Mutations in a minibinder against a Tenacibaculum GIY-YIG nuclease family protein

The target is a GIY-YIG nuclease family protein from Tenacibaculum.

Target sequence: MLNKYVVYIITNKNKTTLYIGVTNNLQKRLSQHYFDSEHAKKSFAGKYNCYYLIYYEAFETINEAIHREKELKKWSREKKENLINCFNPEWRFLNNEVF

Starting binder sequence: SLSPEDIEEMLEWGRFFSRYLMRLYRAGDPDIEEILKRQRRIYDRLREVAREQPSDEAEELVRQMGEVLREVQ

Co-folded model of the target and the binder:
């Protein structure tokens, strides 16, 4: 369970942009996303503030995780939303659960 | 000055970083050096915001973050 590879989906506060990533350390990666986006906030760049977690899925191997990440990146917005609706129907920001 | 929404977001992430730093500290995780640097920068920024736009929540978080930083160093 620990040290698993995770494919995740993050969004901005208004849920207009979806970003898909893969990591072996979700806490560290989410912290990085927030830290990196702080400058965009101060510059009012807006939609680059993508650090709210809404989906994650764990895999035993990096190859499985990369395969899944590539699959999700090919999906339409609607198909991604359907996945999220099944996993997280309220579209809650899950950051508190993983910290 | 920051909007109330921006301030609430900073407070929320300050709490996330503090929990993560404590977890790394208790585990002896080598990532603590990198996270400590980021936590200190967030702490310094939050102190500035709390001074310019005071609230009970911001002041309490600044106090709590200061305690965490003192413990892990």
């Amino acid at each position: 369970m620990l040290n698993k590879y995770v494919v995740y989906i993050i969004t901005n506060k208004n849920k207009t942009t979806l970003y898909i990533g893969v990591t072996n350390n979700l806490q560290k990666r989410l912290s990085q996303h927030y830290f990196d986006s702080e400058h965009a906030k101060k510059s009012f760049a807006g939609k680059y503030n993508c650090y709210y977690l809404i989906y994650y899925e764990a895999f035993e191997t990096i190859n499985e995780a990369i395969h899944r990440e590539k699959e999700l990146k090919k999906w339409s917005r609607e198909k991604k939303e359907n996945l999220i609706n099944c996993f997280n129907p309220e579209w809650r920001f899950l950051n508190n659960e993983v910290f | 000055s920051l909007s109330p929404e921006d301030i609430e977001e900073m407070l929320e992430w300050g709490r996330f970083f503090s929990r993560y730093l404590m977890r790394l500290y208790r585990a002896g995780d080598p990532d603590i050096e990198e996270i400590l640097k980021r936590q200190r920068r967030i702490y310094d920024r939050l102190r500035e915001v709390a001074r310019e736009q005071p609230s009970d929540e911001a002041e309490e978080l600044v106090r709590q973050m200061g305690e965490v930083l003192r413990e892990v160093q």

All structures and binding outcomes here are computed predictions, not measurements.

1. The predicted grip of the W13F/Y20L/R38I mutant loosens relative to the starting design, which remains the parent, the best design so far. In the parent, Trp13 lies against target Leu30, Tyr34, Tyr51 and Phe99, Tyr20 against target Gln27, Lys28 and Phe99, and Arg38 against target Phe35. The mutant cannot be placed reliably on the target. Its smaller side chains may cover these surfaces poorly, though their separate effects are unknown.

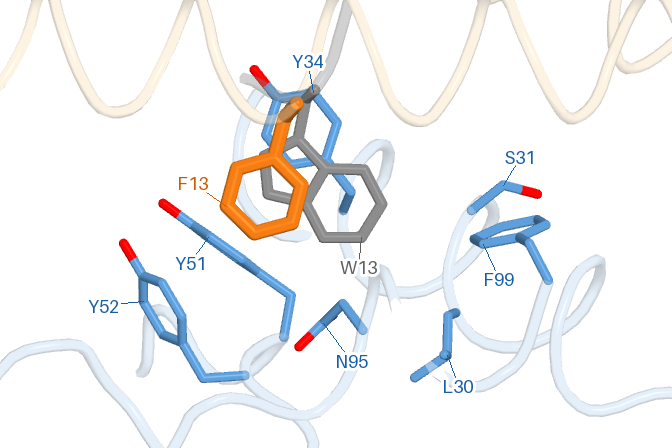
Binder W13F, with the old side chain gray, the new one orange, and target residues including Leu30, Tyr34, Tyr51 and Phe99 blue. In every panel, a dashed line is a polar contact in that particular model; the text goes by what most predictions agree on, which may be fewer bonds.

2. With F16Y, the complex is predicted to form more readily, and this mutant becomes the parent. Binder Tyr16, in helix 1, rests on target Asn95, Asn96 and Phe99, just as phenylalanine does. A ring with a hydroxyl may suit this partly polar patch, but no new hydrogen bond appears to explain the gain.

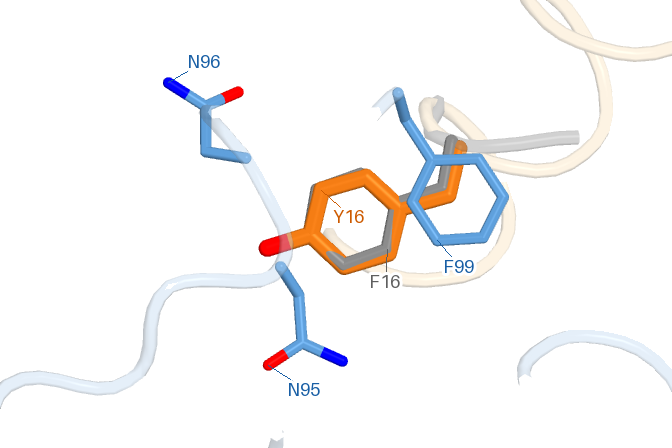
Binder F16Y beside target Asn95, Asn96 and Phe99.

3. The computed affinity of R23K/V62L/Q73E comes out behind the parent's. Binder Arg23, in helix 1, lies against target Gln27 and hydrogen-bonds to it, whereas lysine only grazes it. Binder positions 62 and 73 have no lasting contact with the target in either design. Losing arginine's longer reach is a plausible cause, although it is not tested alone.

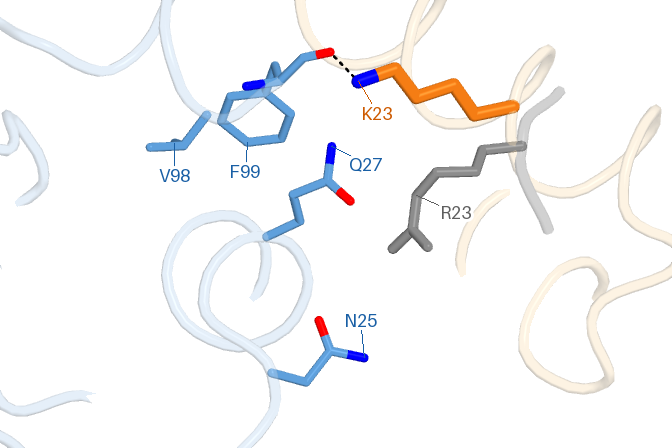
Binder R23K with target Asn25, Gln27, Val98 and Phe99.

4. The E9I/Y16T/R41K mutant is expected to bind far less tightly than the parent. No dependable bound structure emerges. In the parent, Glu9 hydrogen-bonds to target Tyr51 and Tyr52, which an isoleucine side chain cannot do. Threonine also removes the ring facing target Asn95, Asn96 and Phe99, and lysine replaces an arginine resting on target Phe35. Any of these could contribute.

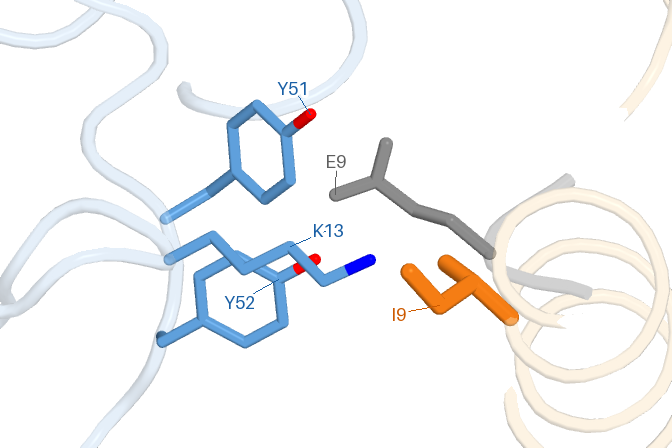
Binder E9I, laid onto the parent's pose, with target Lys13, Tyr51 and Tyr52.

5. The predicted binding outcome for E5T/E9L/R19Y is a large loss against the parent. Along the parent's first helix, Glu5 brushes target Lys13, Glu9 hydrogen-bonds to target Tyr51 and Tyr52, and Arg19 hydrogen-bonds to target Asn96. The mutant's placement is uncertain, but leucine, like isoleucine, offers the tyrosine hydroxyls no partner, which may be part of the cost.

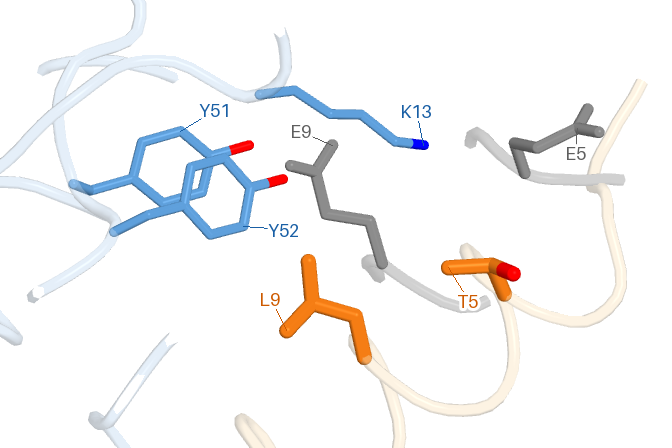
Binder E5T/E9L with target Lys13, Tyr51 and Tyr52.

6. The modelled grip of E9Y/R19L/R38K loosens sharply, and its position on the target is unresolved. A bulky ring replaces the carboxylate facing target Tyr51 and Tyr52, leucine cannot keep the side-chain hydrogen bond to target Asn96, and lysine replaces the arginine lying on target Gln32 and Phe35. The result fits a preference for an acid at binder position 9 without isolating it.

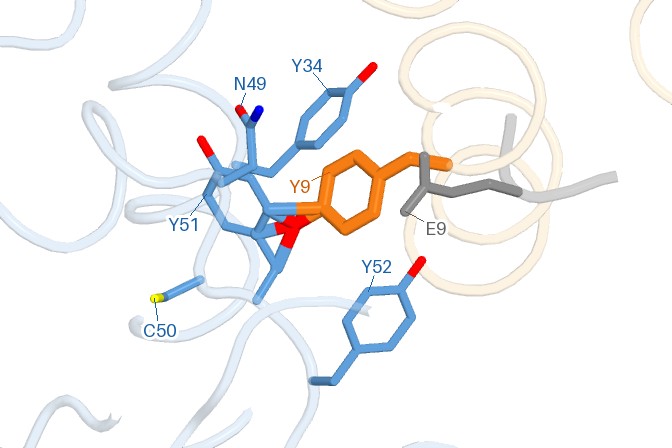
Binder E9Y among target residues including Tyr34, Tyr51 and Tyr52.

7. With M10A/L69F, the complex is predicted to form less readily. Binder position 10 only skims target Tyr34 before and after, and position 69, in helix 3, makes no stable target contact. Elsewhere, packing is lost between binder Tyr20 and target Ser31, binder Asp31 and target Lys28, and binder Arg38 and target Phe35. This suggests an indirect effect, perhaps through how the binder's helices fit together.

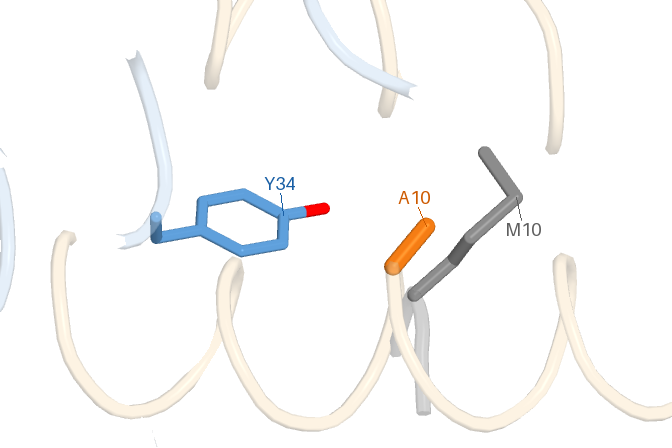
Binder M10A near target Tyr34.

8. The computed affinity of E5D/Y16H/R19K falls far behind the parent's. The mutations look conservative, yet no credible binding arrangement is found. Each shortens a helix 1 side chain: Glu5 near target Lys13, Tyr16 on target Asn95, Asn96 and Phe99, and Arg19 bonded to target Asn96. Keeping charge or aromatic character may not be enough when reach and shape change together.

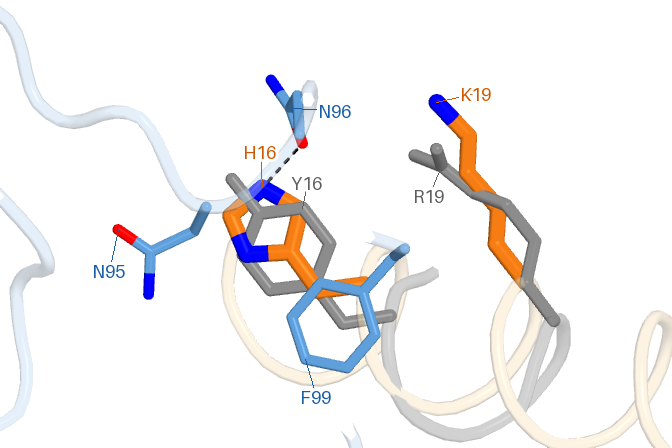
Binder Y16H/R19K with target Asn95, Asn96 and Phe99.

9. The F17M/R19Q/R45H mutant is expected to bind less tightly than the parent. Binder Met17 keeps phenylalanine's contact with target Ser31 but loses target Tyr34. Binder Gln19 gives up the hydrogen bond to target Asn96 and merely brushes target Phe99. In helix 2, Arg45's salt bridge to target Glu38 gives way to histidine leaning on target Lys41. The new contacts seem not to repay those lost.

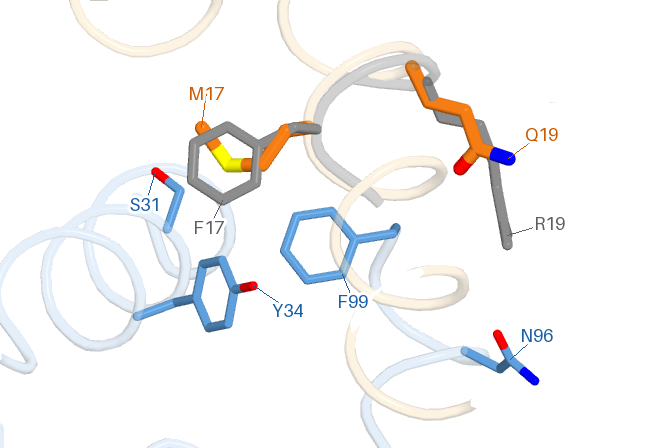
Binder F17M/R19Q with target Ser31, Tyr34, Asn96 and Phe99.

10. The predicted outcome for M10L/F17L/L69F is a large gain in binding, and all three mutations join F16Y in the new parent. The contacts do not explain it: binder Leu17 meets target Ser31 and Tyr34 as phenylalanine does, Leu10 still grazes target Tyr34, and Phe69 stays off the interface. A better fit among the binder's helices is one possibility. L69F also occurs in the weaker mutant 7, so it does not guarantee a gain.

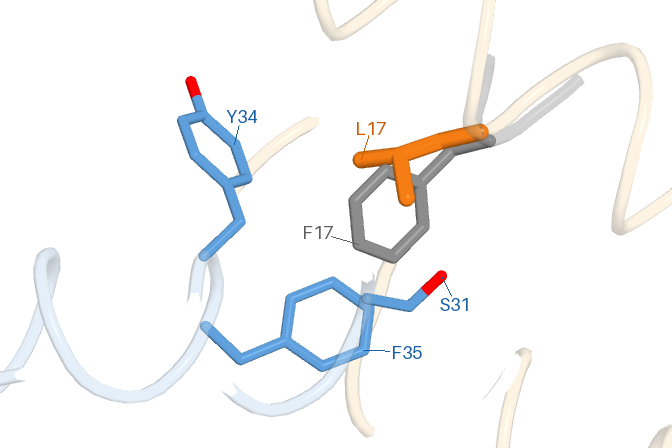
Binder F17L with target Ser31, Tyr34 and Phe35.

11. The modelled grip of L17M/E34R loosens against this new parent. Binder Glu34, in helix 2, forms a salt bridge with target Lys28, whereas arginine, sharing lysine's charge, finds no steady partner. The binder shifts, and its residue 17 moves from target Ser31 and Tyr34 to Phe35. Binder Asp31 also loses its bridge to Lys28, and Tyr20 and Arg38 lose some packing. New contacts from binder Arg19, Arg23 and Met65 apparently fail to compensate.

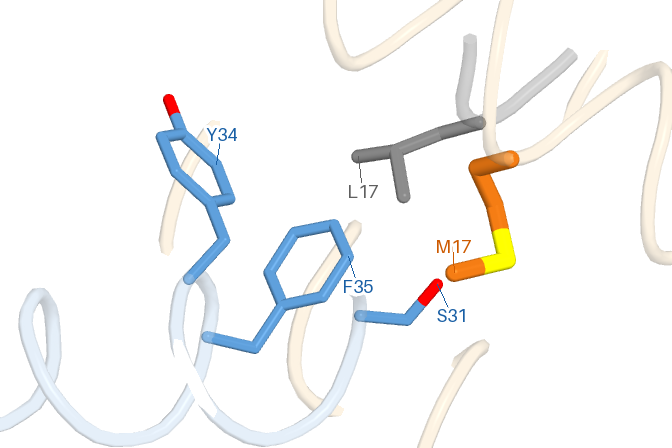
Binder L17M with target Ser31, Tyr34 and Phe35.

12. With E12I/D31E, the complex is predicted to form far less readily. Binder Glu12 lightly touches target Lys13 and Tyr52, and Asp31 forms a salt bridge with target Lys28; neither replacement keeps a steady contact. The binder moves, gaining some packing along helix 1 but losing the bridge from its Glu34 to Lys28, along with the contacts of Tyr20 with target Phe99 and Arg38 with target Gln32. As in mutant 11, both bridges to Lys28 disappear, suggesting that they help position the binder.

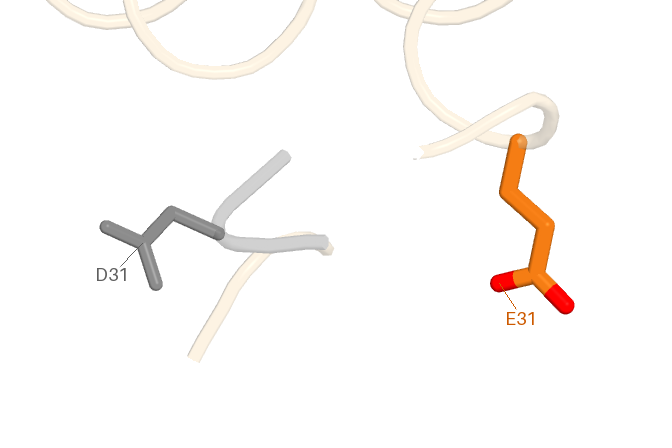
Binder D31E, with the parent laid onto the mutant's pose.

13. The computed affinity of I42L comes out far behind the parent's. Binder Ile42, in helix 2, nestles against target Tyr34, Phe35 and Glu38, while the mutant has no reliable docking position. Leucine has the same size and similar hydrophobicity, so this single mutation points to shape: the site appears to suit a side chain that branches close to the backbone.

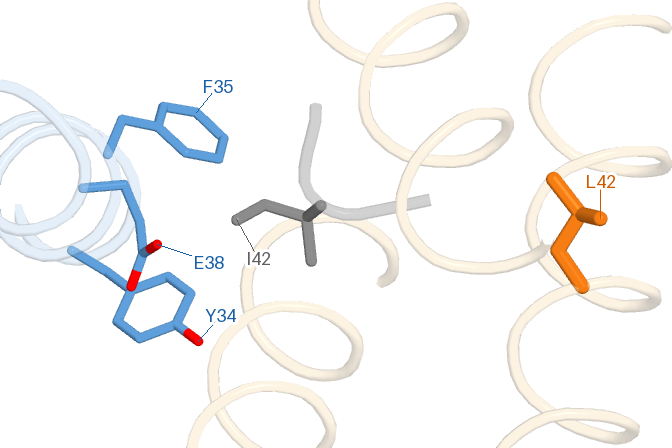
Binder I42L, laid onto the parent's pose, with target Tyr34, Phe35 and Glu38.

14. The E9D/V62L mutant is expected to bind more tightly than the parent, and replaces it. Binder Asp9 keeps glutamate's hydrogen bonds and packing with target Tyr51 and Tyr52, while position 62, in helix 3, remains off the interface. A shorter acid may make the same bonds with less flexibility to lose. V62L also appears in the weaker mutant 3, but neither mutation is tested alone, so the gain belongs to the pair.

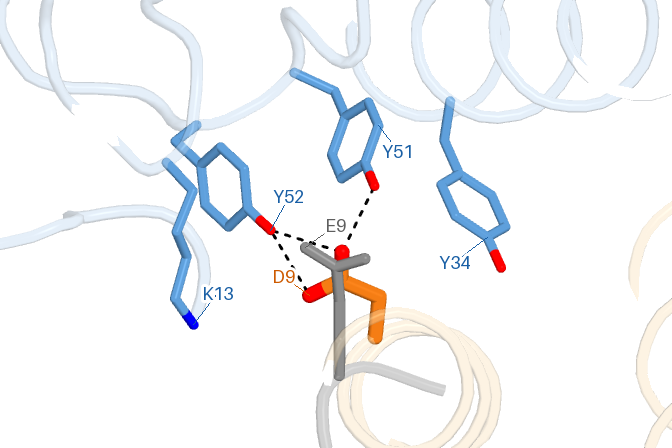
Binder E9D with target Lys13, Tyr34, Tyr51 and Tyr52.

15. The predicted binding outcome for L17I is a loss. In the current parent, Leu17 sits against target Phe35; isoleucine keeps that contact and adds target Ser31. Binder Glu8 and Asp9 gain salt bridges to target Lys13, but binder Trp13 leaves Ser31, and binder Tyr20 and Asp31 lose their hydrogen bonds to target Asn25. The changed branching may nudge neighbouring residues out of more valuable contacts.

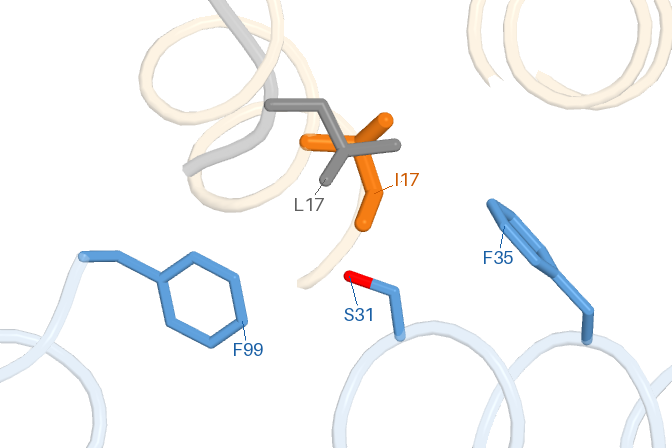
Binder L17I with target Ser31, Phe35 and Phe99.

16. The modelled grip of R38Q loosens. Binder Arg38 hydrogen-bonds to target Ser31 and the backbone of target Lys28, while lying across target Gln32 and Phe35. Glutamine retains only the Phe35 contact, probably because it is shorter and has fewer hydrogen-bond donors. New hydrogen bonds from binder Tyr20 to the Lys28 backbone and from binder Glu34 to Gln32 do not appear to make up the difference.

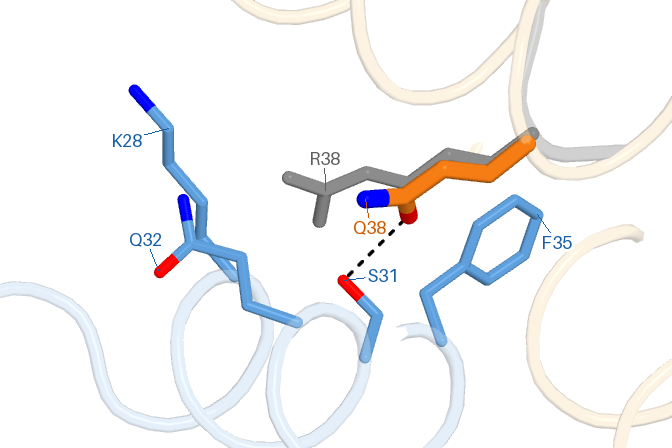
Binder R38Q with target Lys28, Ser31, Gln32 and Phe35.

17. With W13F/Y20L/R38F, the complex is predicted to form far less readily, and no trustworthy bound structure results. The mutations shrink the ring facing target Leu30, Ser31, Tyr34, Tyr51 and Phe99, and remove the groups that hydrogen-bond to target Asn25, Ser31 and the Lys28 backbone. As in mutant 1, hydrophobic character alone seems a poor substitute for these three side chains together.

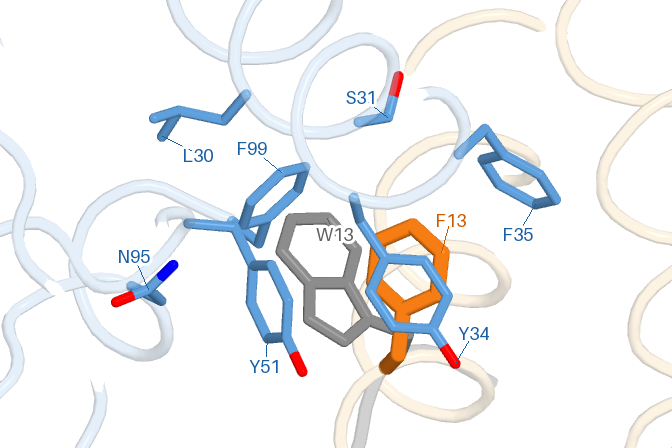
Binder W13F, laid onto the parent's pose, with target residues including Leu30, Tyr34, Tyr51 and Phe99.

The best design overall is mutant 14, which carries E9D/M10L/F16Y/F17L/V62L/L69F and is predicted to bind far better than the starting design, with a confidently modelled interface.

Final binder sequence: SLSPEDIEDLLEWGRYLSRYLMRLYRAGDPDIEEILKRQRRIYDRLREVAREQPSDEAEELLRQMGEVFREVQ

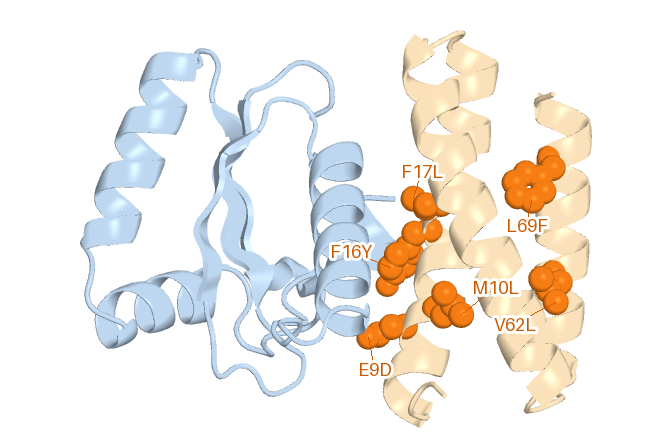
The final complex, with the target pale blue, the binder pale orange, and side chains that differ from the start as orange spheres.

The predictions favor a binder that combines aromatic packing with well-placed polar groups. Helix 1 offers an acid at position 9 to target Tyr51 and Tyr52, Trp13 to the patch around target Leu30, Tyr34 and Phe99, and Tyr20 to target Asn25, Gln27 and Lys28. Its Arg19 and Arg23 reach target Asn96 and the Phe99 backbone, respectively. These preferences rest on contacts and combined mutations, whereas single mutations directly support tyrosine over phenylalanine at position 16 and leucine over isoleucine at 17.

On helix 2, the predictions favor Asp31 and Glu34 facing target Lys28, with Arg38 and Ile42 against target Phe35, the latter two each supported by a single mutation. Binder Leu10, Leu62 and Phe69 are worth keeping, though their individual contributions are unknown. The models argue against removing the acid at position 9, shrinking the aromatics at 13, 16 and 20, shortening the hydrogen-bonding arginines, disturbing the acids that meet target Lys28, or treating leucine and isoleucine as interchangeable at binder positions 17 and 42.